Mutations in a minibinder against an SRPBCC family protein

The target is an SRPBCC family protein from an Actinomycetes bacterium, or possibly one domain of that protein.

Target sequence: MPTYECVDEMTIDGTAAECFASLADEVAGRSAWWVPFVVMRPKDEGPAGERNDLVERLASPEGTTDRYWSTARMSIRVTGVEADRRVVLKEEGGDFRGFEEWTFEPLDDDRTLVRVHWLSEPHGLMRLVAPFSRVVEDHSFIVREGLRGMGHYVAERRRRHRSDGGPGAADRPRG

The binder is a 65-residue miniprotein with two helices.

Starting sequence: MSEEERKAIEKFEEANRKLNEAFAKLKEAGERGESEEVLQAALDELQKADEELRKRMEEIEEARS

Predicted structure:
């Protein structure tokens, strides 16, 4: 059974804390910067604030998020957090089994190298599809689109803080 | 986001929907225990949809260059 592995990275104009918070928002369903390439739907299991907030250490044993990627659907769970530095998402249901590690390395006061390491195996019917698709290349494309989206999201939040500090634009897709 | 980029993303969304439909057909055929010939035809259809999706991914990249 094939094991897939890829690493994608991008420098984002934002602090490690801002990039980390952006991932927390997306996994919790509070933002949509990865749409339409990835859609997150947090499962309704226990107190919402505890279940899906990486910054507040999502400790619910049933705090999973469904992730949709092209033909793939998977349940993910946050299984490791180092505040502002690292998040581990375990793929524990659906079409893949594995993990996805996000790291946030500060380059300077305003820039972060965000890296995503994916190590996974197809499950179920996806095993039949895998030989006919370019799973690693497709995953890499989708992650790079996500990193670009995160950068736009951070930039939008920074603009709002500089102008008037108002919340409220987080769920409007760009253009 | 440019109008070209927006149109490319819309084409990606349509290609993704068609891929999901092709995958659903394969799942249904497998669950019904269809013949090997029917399953292969469904796999071929799925491969075509996947190739189209990749074309749309490339077009998104081109729209940004």
């Amino acid at each position: 059974m094939p094991t897939y592995e890829c690493v994608d990275e991008m420098t984002i104009d934002g602090t490690a804390a801002e990039c980390f918070a952006s991932l927390a928002d997306e996994v919790a369903g509070r933002s949509a910067w990865w749409v339409p390439f990835v859609v997150m739907r947090p499962k309704d299991e226990g107190p919402a604030g505890e279940r899906n907030d990486l910054v507040e250490r999502l400790a619910s044993p049933e705090g999973t998020t469904d992730r949709y990627w092209s033909t793939a659907r998977m349940s993910i769970r946050v299984t490791g957090v180092e505040a502002d530095r690292r998040v581990v998402l375990k793929e524990e249901g659906g079409d893949f089994r594995g993990f996805e590690e996000w790291t946030f390395e500060p380059l300077d006061d305003d820039r972060t190298l965000v890296r995503v390491h994916w190590l996974s195996e197809p499950h179920g019917l996806m095993r039949l599809v895998a030989p006919f698709s370019r799973v690693v290349e497709d995953h890499s494309f989708i992650v790079r689109e996500g990193l670009r989206g995160m950068g736009h999201y951070v930039a939008e939040r920074r603009r709002r803080h500089r102008s008037d500090g108002g919340p409220g634009a987080a769920d409007r897709p760009r253009g | 986001m440019s109008e070209e980029e927006r149109k490319a993303i819309e084409k990606f969304e349509e290609a993704n929907r068609k891929l999901n439909e092709a995958f659903a057909k394969l799942k249904e055929a497998g669950e019904r225990g269809e013949s090997e010939e029917v399953l292969q035809a469904a796999l071929d259809e799925l491969q075509k949809a996947d190739e189209e999706l990749r074309k749309r991914m490339e077009e998104i990249e081109e729209a940004r260059s």

The site spans helices and loops of the target. Its nonpolar side chains include P36, F37, L125, M126, V129, F132 and F141, and its charged ones include R73, D95, R134, E137, D138, R144, E145 and R148. All structures and changes in binding described here are predictions, and none comes from measurement. Each variant is built on, and compared with, the best design so far, called the baseline. Mutations are always in the binder.

Variant 1. E61Y, in helix 2, makes the design less likely to bind, by the model. A charged side chain gives way to a bulky aromatic one, but neither design has a reliable placement on the target, so contacts cannot explain the loss. The starting design remains the baseline.

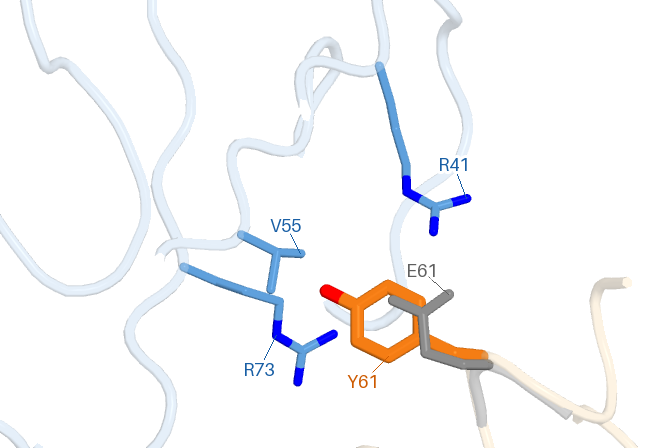
E61Y near target R41, V55 and R73, with the earlier binder overlaid on the new pose, the old side chain gray, the new one orange and target residues blue. Dashes in these pictures mark polar contacts in a single prediction; the text follows the consensus of the predictions, so the two can differ.

Variant 2. R64Y also lowers the predicted likelihood of binding. The mutation removes a positive charge at the end of helix 2. With the binder's position still uncertain, no particular interaction can be blamed, and R64 stays.

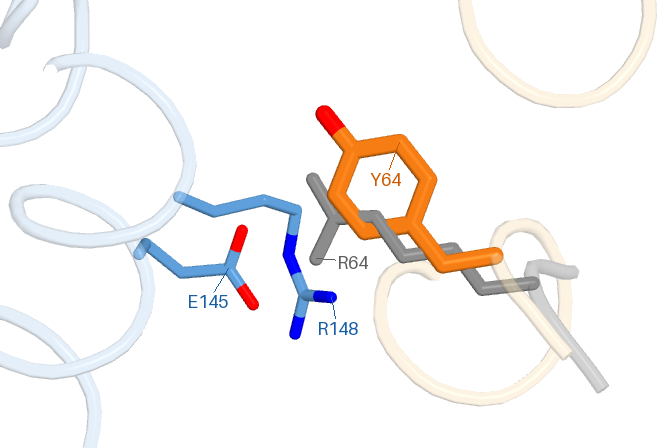
R64Y with target E145 and R148.

Variant 3. D50K leaves the design about as likely to bind as before, by the model. Reversing this charge in helix 2 does not produce a well-defined complex, and the mutation is not kept.

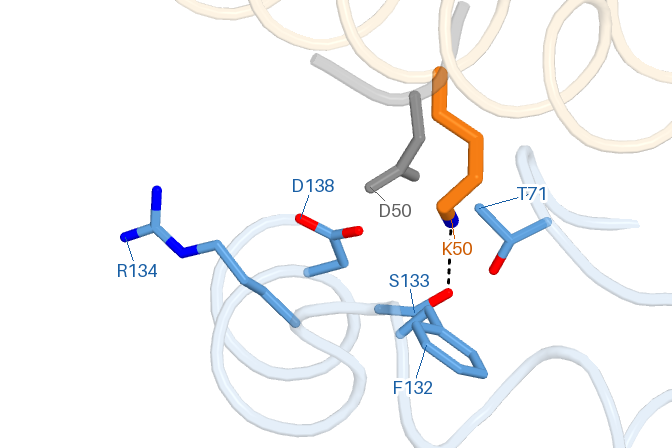
D50K with target T71, F132, S133, R134 and D138.

Variant 4. With M57V, the model finds binding less likely. Valine is shorter than methionine, and its branching near the backbone suits a helix less well. Either property could matter, but there is no dependable pose from which to judge. The baseline is unchanged.

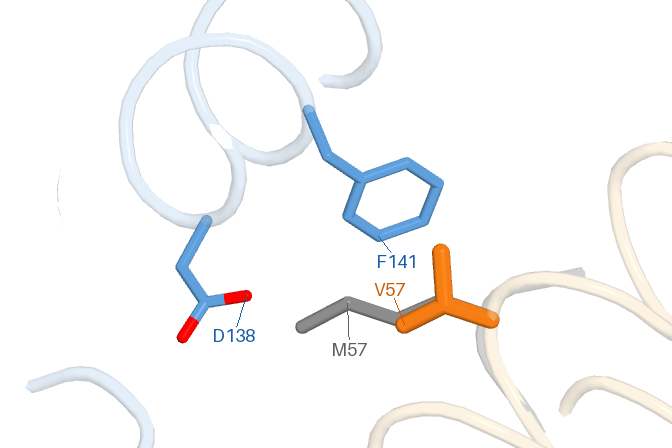
M57V beside target D138 and F141.

Variant 5. G30Q/L46Y is more likely to bind, by the model, and becomes the baseline. The binder now has a defined position. Its Y46, in helix 2, rests against target V129, while Q30, in helix 1, only grazes target L125 and L128. The aromatic ring may supply useful nonpolar surface, and replacing glycine may steady the helix, but the two contributions cannot be separated.

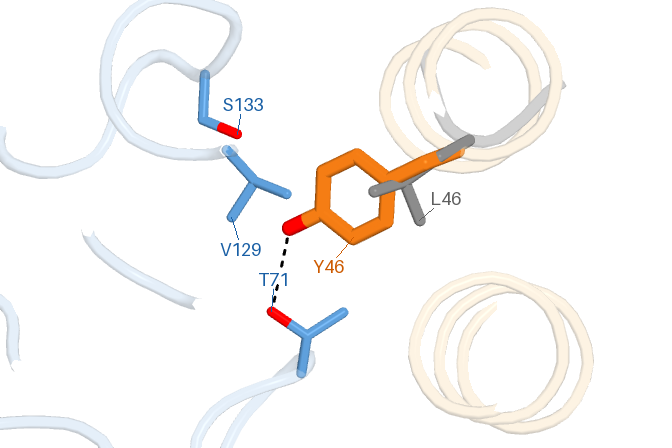
L46Y with target T71, V129 and S133.

Variant 6. Q30V reduces the modelled chance of binding. The light contact of Q30 with target L125 and L128 seems too small to explain this, yet the whole complex becomes uncertain again. Valine, like the original glycine, favors a helix less than glutamine does, so the effect may lie within the binder. Q30 is retained.

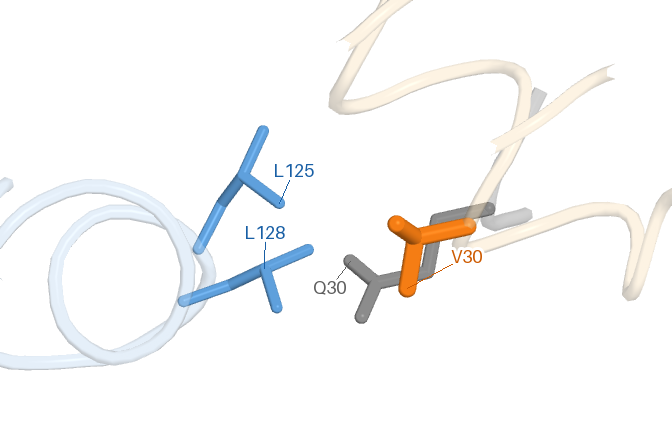
Q30V overlaid on the earlier design's pose, near target L125 and L128.

Variant 7. I9A/F23V is predicted to be less likely to bind. In the baseline, I9 lies against target P36 and F23 covers target L125, M126 and V129. Shrinking both helix 1 side chains leaves no reliable pose, plausibly because nonpolar contact is lost. The share of each mutation is unknown, and both are dropped.

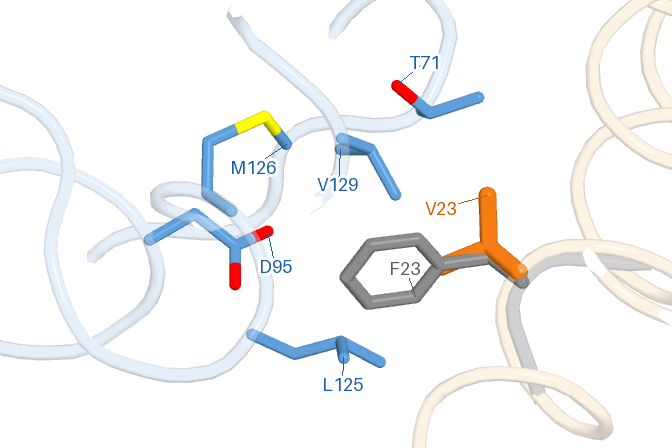
F23V overlaid on the earlier design's pose, with target T71, D95, L125, M126 and V129.

Variant 8. F23Y makes binding far more likely, by the model, and is carried forward. The ring keeps its contacts with target L125, M126 and V129. The tyrosine also lies against target D95 and forms hydrogen bonds to that residue and to the backbone of M126. It appears to suit a nonpolar patch with a polar rim, where the ring and the hydroxyl each find partners.

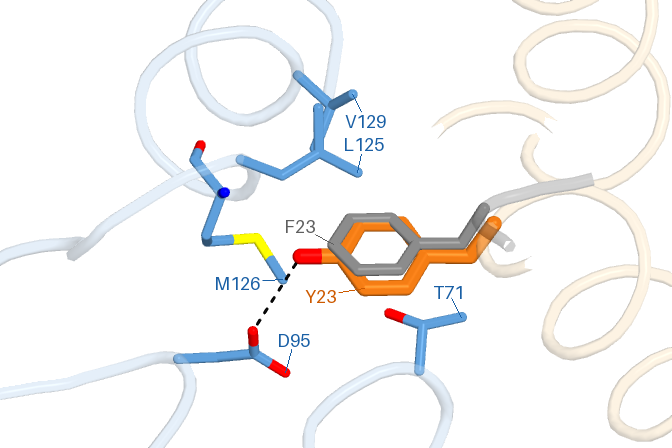
F23Y among target T71, D95, L125, M126 and V129.

Variant 9. D50Y raises the predicted likelihood of binding and joins the baseline. D50 sits close to target D138, putting two negative charges together. Y50 instead hydrogen-bonds to D138 and the backbone of target R134, and lies against S133 and D138. Elsewhere, binder F12 meets target S70, binder N20 hydrogen-bonds to target R73, and binder R54 forms a salt bridge with target E137. Relief of repulsion is probably only part of the gain, since D50K also removes the acid and makes no clear difference, albeit in a design without a settled pose.

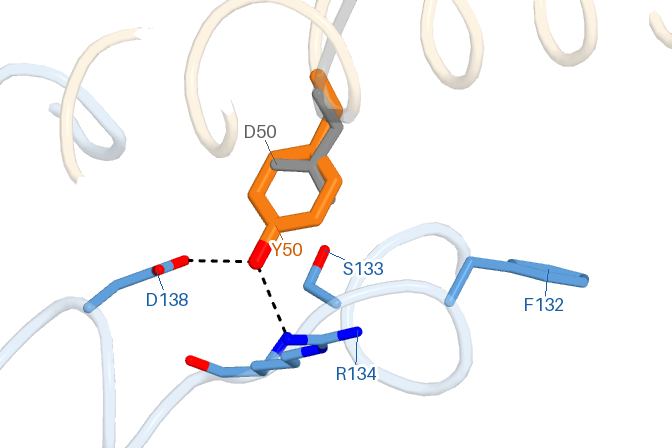
D50Y with target F132, S133, R134 and D138.

Variant 10. Y23K/M57V is far less likely to bind, by the model, and is discarded. In the current baseline, Y23 contacts target R73, D95, L125 and M126 and hydrogen-bonds to D95. K23 forms a salt bridge with D95 and a hydrogen bond to the target's T71 backbone, but its packing shrinks to L125. V57 still touches target F141, as M57 does. Binder Y50 and L53 gain contacts with target T71 and S70, respectively, while binder N20 loses its bond to R73. The new interactions apparently cannot make up for losing the ring, the methionine, or both.

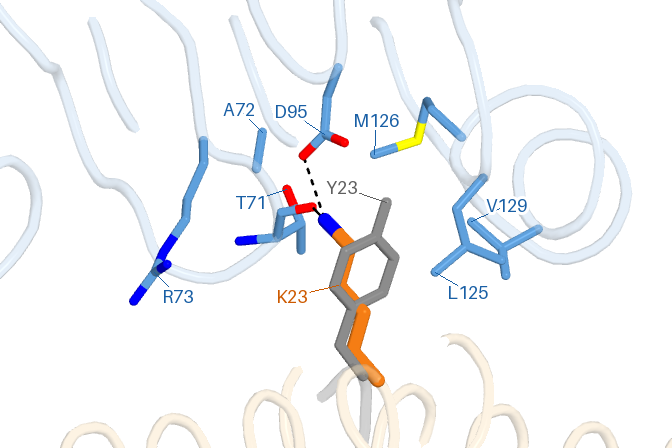
Y23K with target T71, R73, D95, L125 and M126.

Variant 11. L43Q has little effect on how likely the model finds binding. L43, in helix 2, touches target F132, whereas Q43 touches target L128. Binder Q47 gains a hydrogen bond to the F132 backbone, and binder N20 loses its bond to target R73. These changes may offset one another, and the baseline keeps leucine.

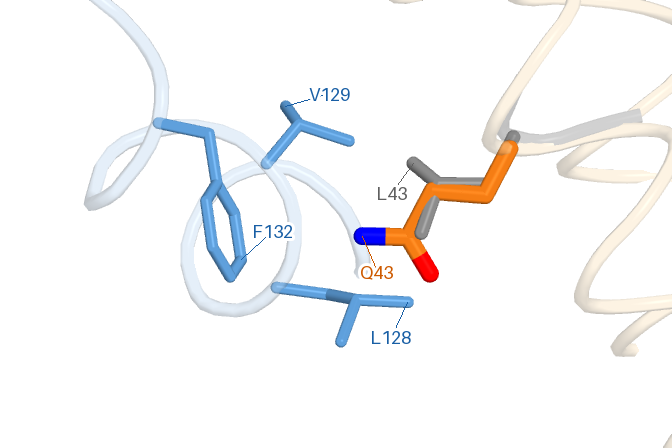
L43Q near target L128, V129 and F132.

Variant 12. E61L/R64N is about as likely to bind as the baseline, by the model. L61 preserves the contact of E61 with target F141 but gives up a salt bridge to target R144. R64 pairs with target E145 while lying against the like-charged R148, and neutral N64 hydrogen-bonds to both instead. Binder E5 also comes near E145, another pairing of like charges. Gains and losses seem to balance, and neither mutation is kept.

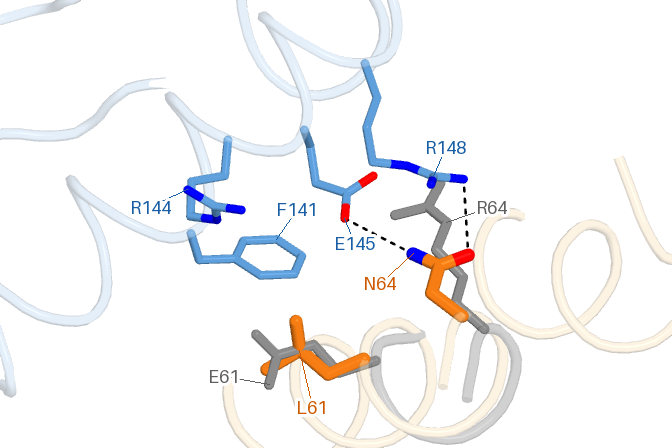
E61L/R64N with target F141, R144, E145 and R148.

Variant 13. With Y50T/M57R, predicted binding becomes far less likely. T50 reaches only target S133, losing the tyrosine's hydrogen bonds to D138 and the R134 backbone. R57 keeps the contact with target F141 and forms salt bridges with target E137 and D138, but binder R54 loses its own bridge to E137. Binder I9 and N20 also part from target P36 and R73, although binder F12 gains F141. The arginine may be competing for acids that already have a partner, but its effect cannot be separated from the loss of Y50. The baseline stands.

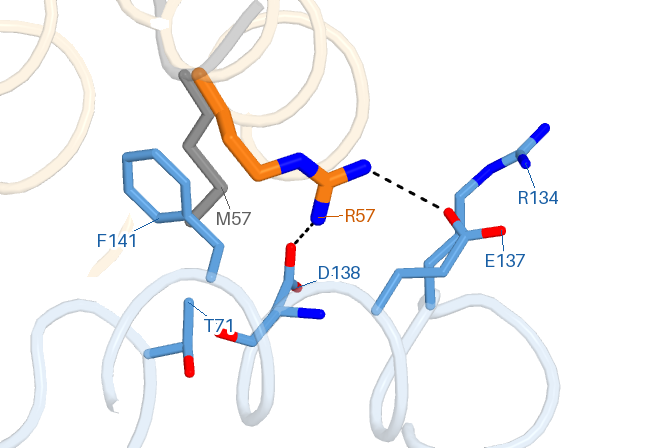
M57R with target R134, E137, D138 and F141.

Variant 14. Y23M leaves the modelled likelihood of binding essentially unchanged. Of the tyrosine's partners on the target, M23 keeps only L125, and binder L43 gains a contact with target L128. The contacts do not readily explain so mild a result. The hydrogen bond to target D95 appears dispensable here, perhaps because a long, flexible nonpolar side chain fits the patch in its own way. Y23 remains in the baseline.

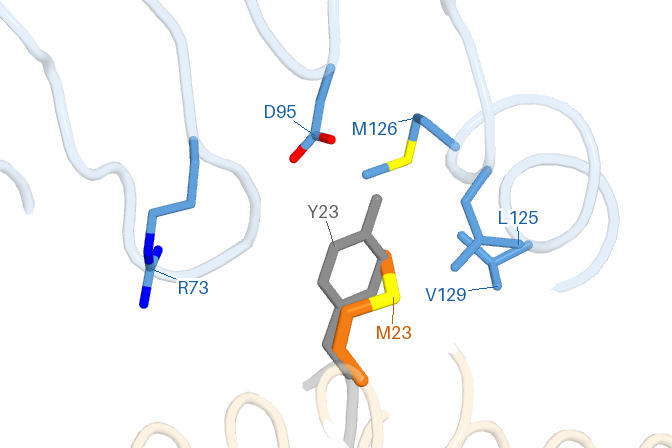
Y23M among target R73, D95, L125, M126 and V129.

Variant 15. M57K makes the design less likely to bind, by the model, and is not adopted. Lysine maintains the contact with target F141 and adds a salt bridge to target D138. However, binder R54 loses its bridges to both E137 and D138, and binder N20 loses its hydrogen bond to target R73. As with arginine, a positive charge at 57 seems to displace existing interactions.

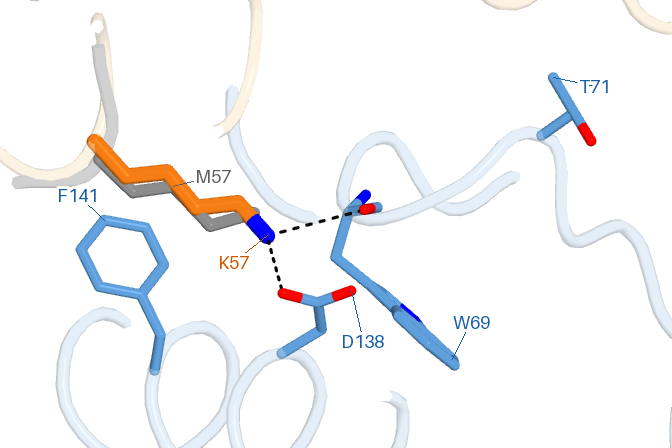
M57K with target W69, T71, D138 and F141.

Variant 16. For R64K, the model finds binding neither clearly more nor less likely. Lysine reproduces the arginine's salt bridge with target E145 and its contact with the like-charged target R148, which suggests that the guanidinium group offers nothing special here. The baseline retains R64.

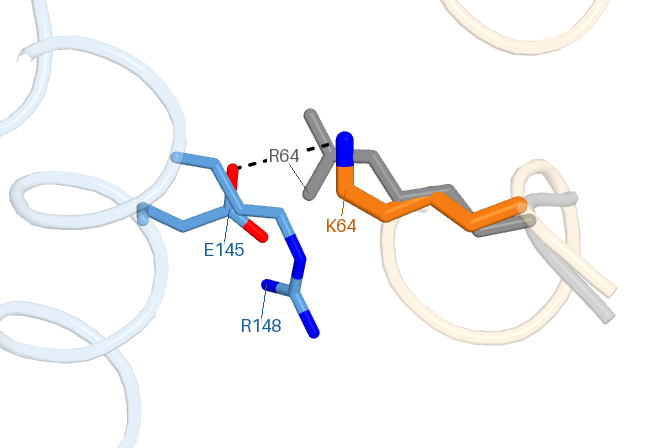
R64K beside target E145 and R148.

Variant 17. E13I, in helix 1, gives much the same predicted chance of binding and is not kept. Glutamate and isoleucine both rest on target P36, but in the variant binder I9 no longer does. The added nonpolar character may simply redistribute contact around the proline.

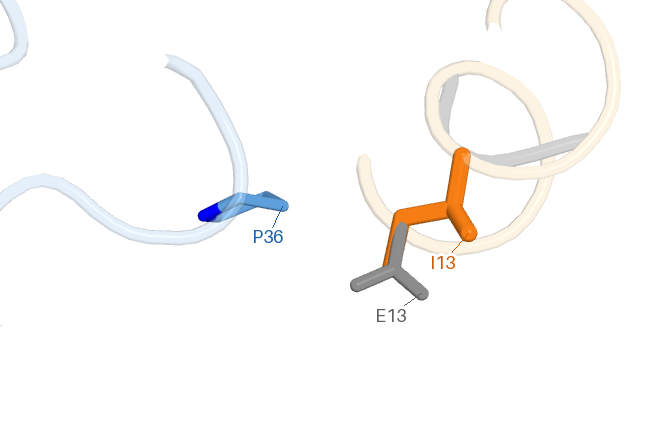
E13I beside target P36.

Variant 18. Y23V is less likely to bind, by the model. Valine only brushes target L125 and loses the tyrosine's interactions with R73, D95 and M126. Binder F12 and K27 separate from target S70 and L125, respectively. A new contact between binder L26 and target L128, and a hydrogen bond from binder Y46 to target S133, do not compensate. Since methionine is tolerated, valine probably lacks the necessary reach. Y23 stays.

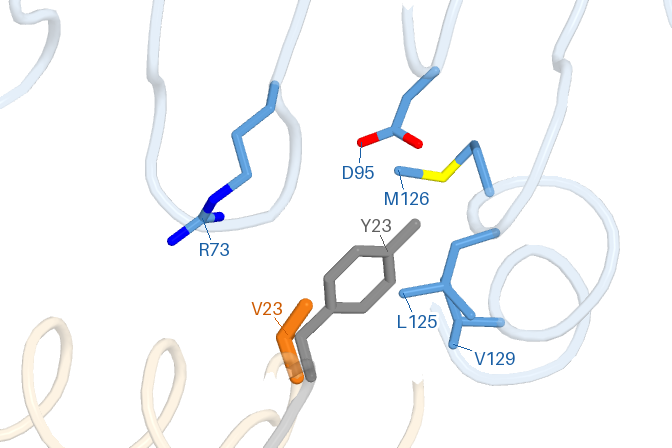
Y23V with target R73, D95, L125, M126 and V129.

Variant 19. Y23F/Y46L, which restores two starting residues, makes binding less likely in the model. F23 covers target L125, M126 and V129 but cannot hydrogen-bond to D95. L46 keeps the contact with V129 and adds target F132. Binder N16 gains a hydrogen bond to target S70 and binder Y50 meets F132, while binder F12 and N20 lose target S70 and R73. The result agrees with the earlier preference for tyrosine over phenylalanine at 23, but does not isolate position 46. Both tyrosines are retained.

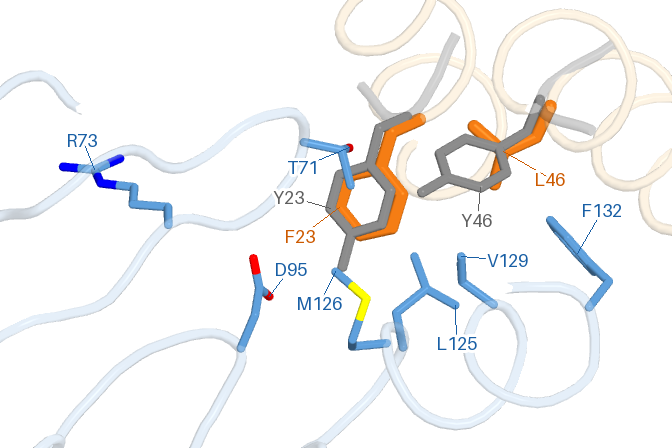
Y23F/Y46L with target R73, D95, L125, M126, V129 and F132.

The best design overall is variant 9, carrying F23Y/G30Q/L46Y/D50Y. By the model, it is far more likely to bind than the starting design, and its interface is predicted with confidence.

Final sequence: MSEEERKAIEKFEEANRKLNEAYAKLKEAQERGESEEVLQAALDEYQKAYEELRKRMEEIEEARS

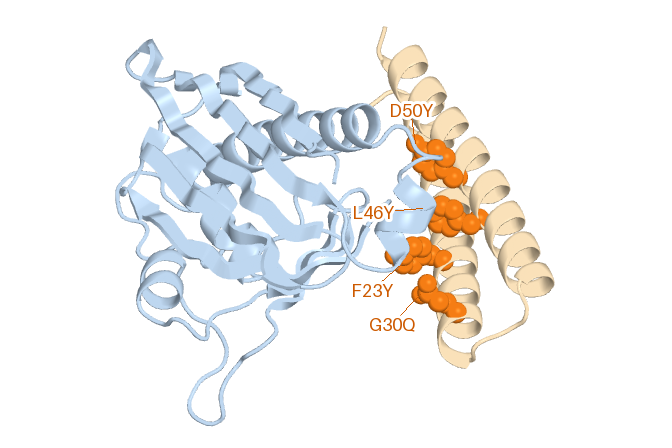
The final complex, with the target pale blue, the binder pale orange and the side chains changed by F23Y/G30Q/L46Y/D50Y as orange spheres.

The predictions favor a binder that covers this target's nonpolar patches while satisfying the polar groups beside them. The clearest gains come at binder positions 23 and 50. At 23, tyrosine spans target L125, M126 and D95, and methionine does about as well. At 50, tyrosine provides packing and hydrogen bonds around target S133, R134 and D138. Binder Q30 and Y46 are favored as a pair, the first possibly supporting its helix and the second resting on target V129.

Along the rest of helix 2, the predictions favor methionine at 57 against target F141, leaving binder R54 to pair with target E137 and D138. Binder positions 13, 43, 61 and 64 tolerate some substitution, although tyrosine at 61 or 64 is disfavored in the starting design. The other choices to avoid, by the model, are valine at 23, 30 or 57, an acid at 50 facing target D138, and a positive charge at 57, whose new salt bridges come at the expense of existing ones.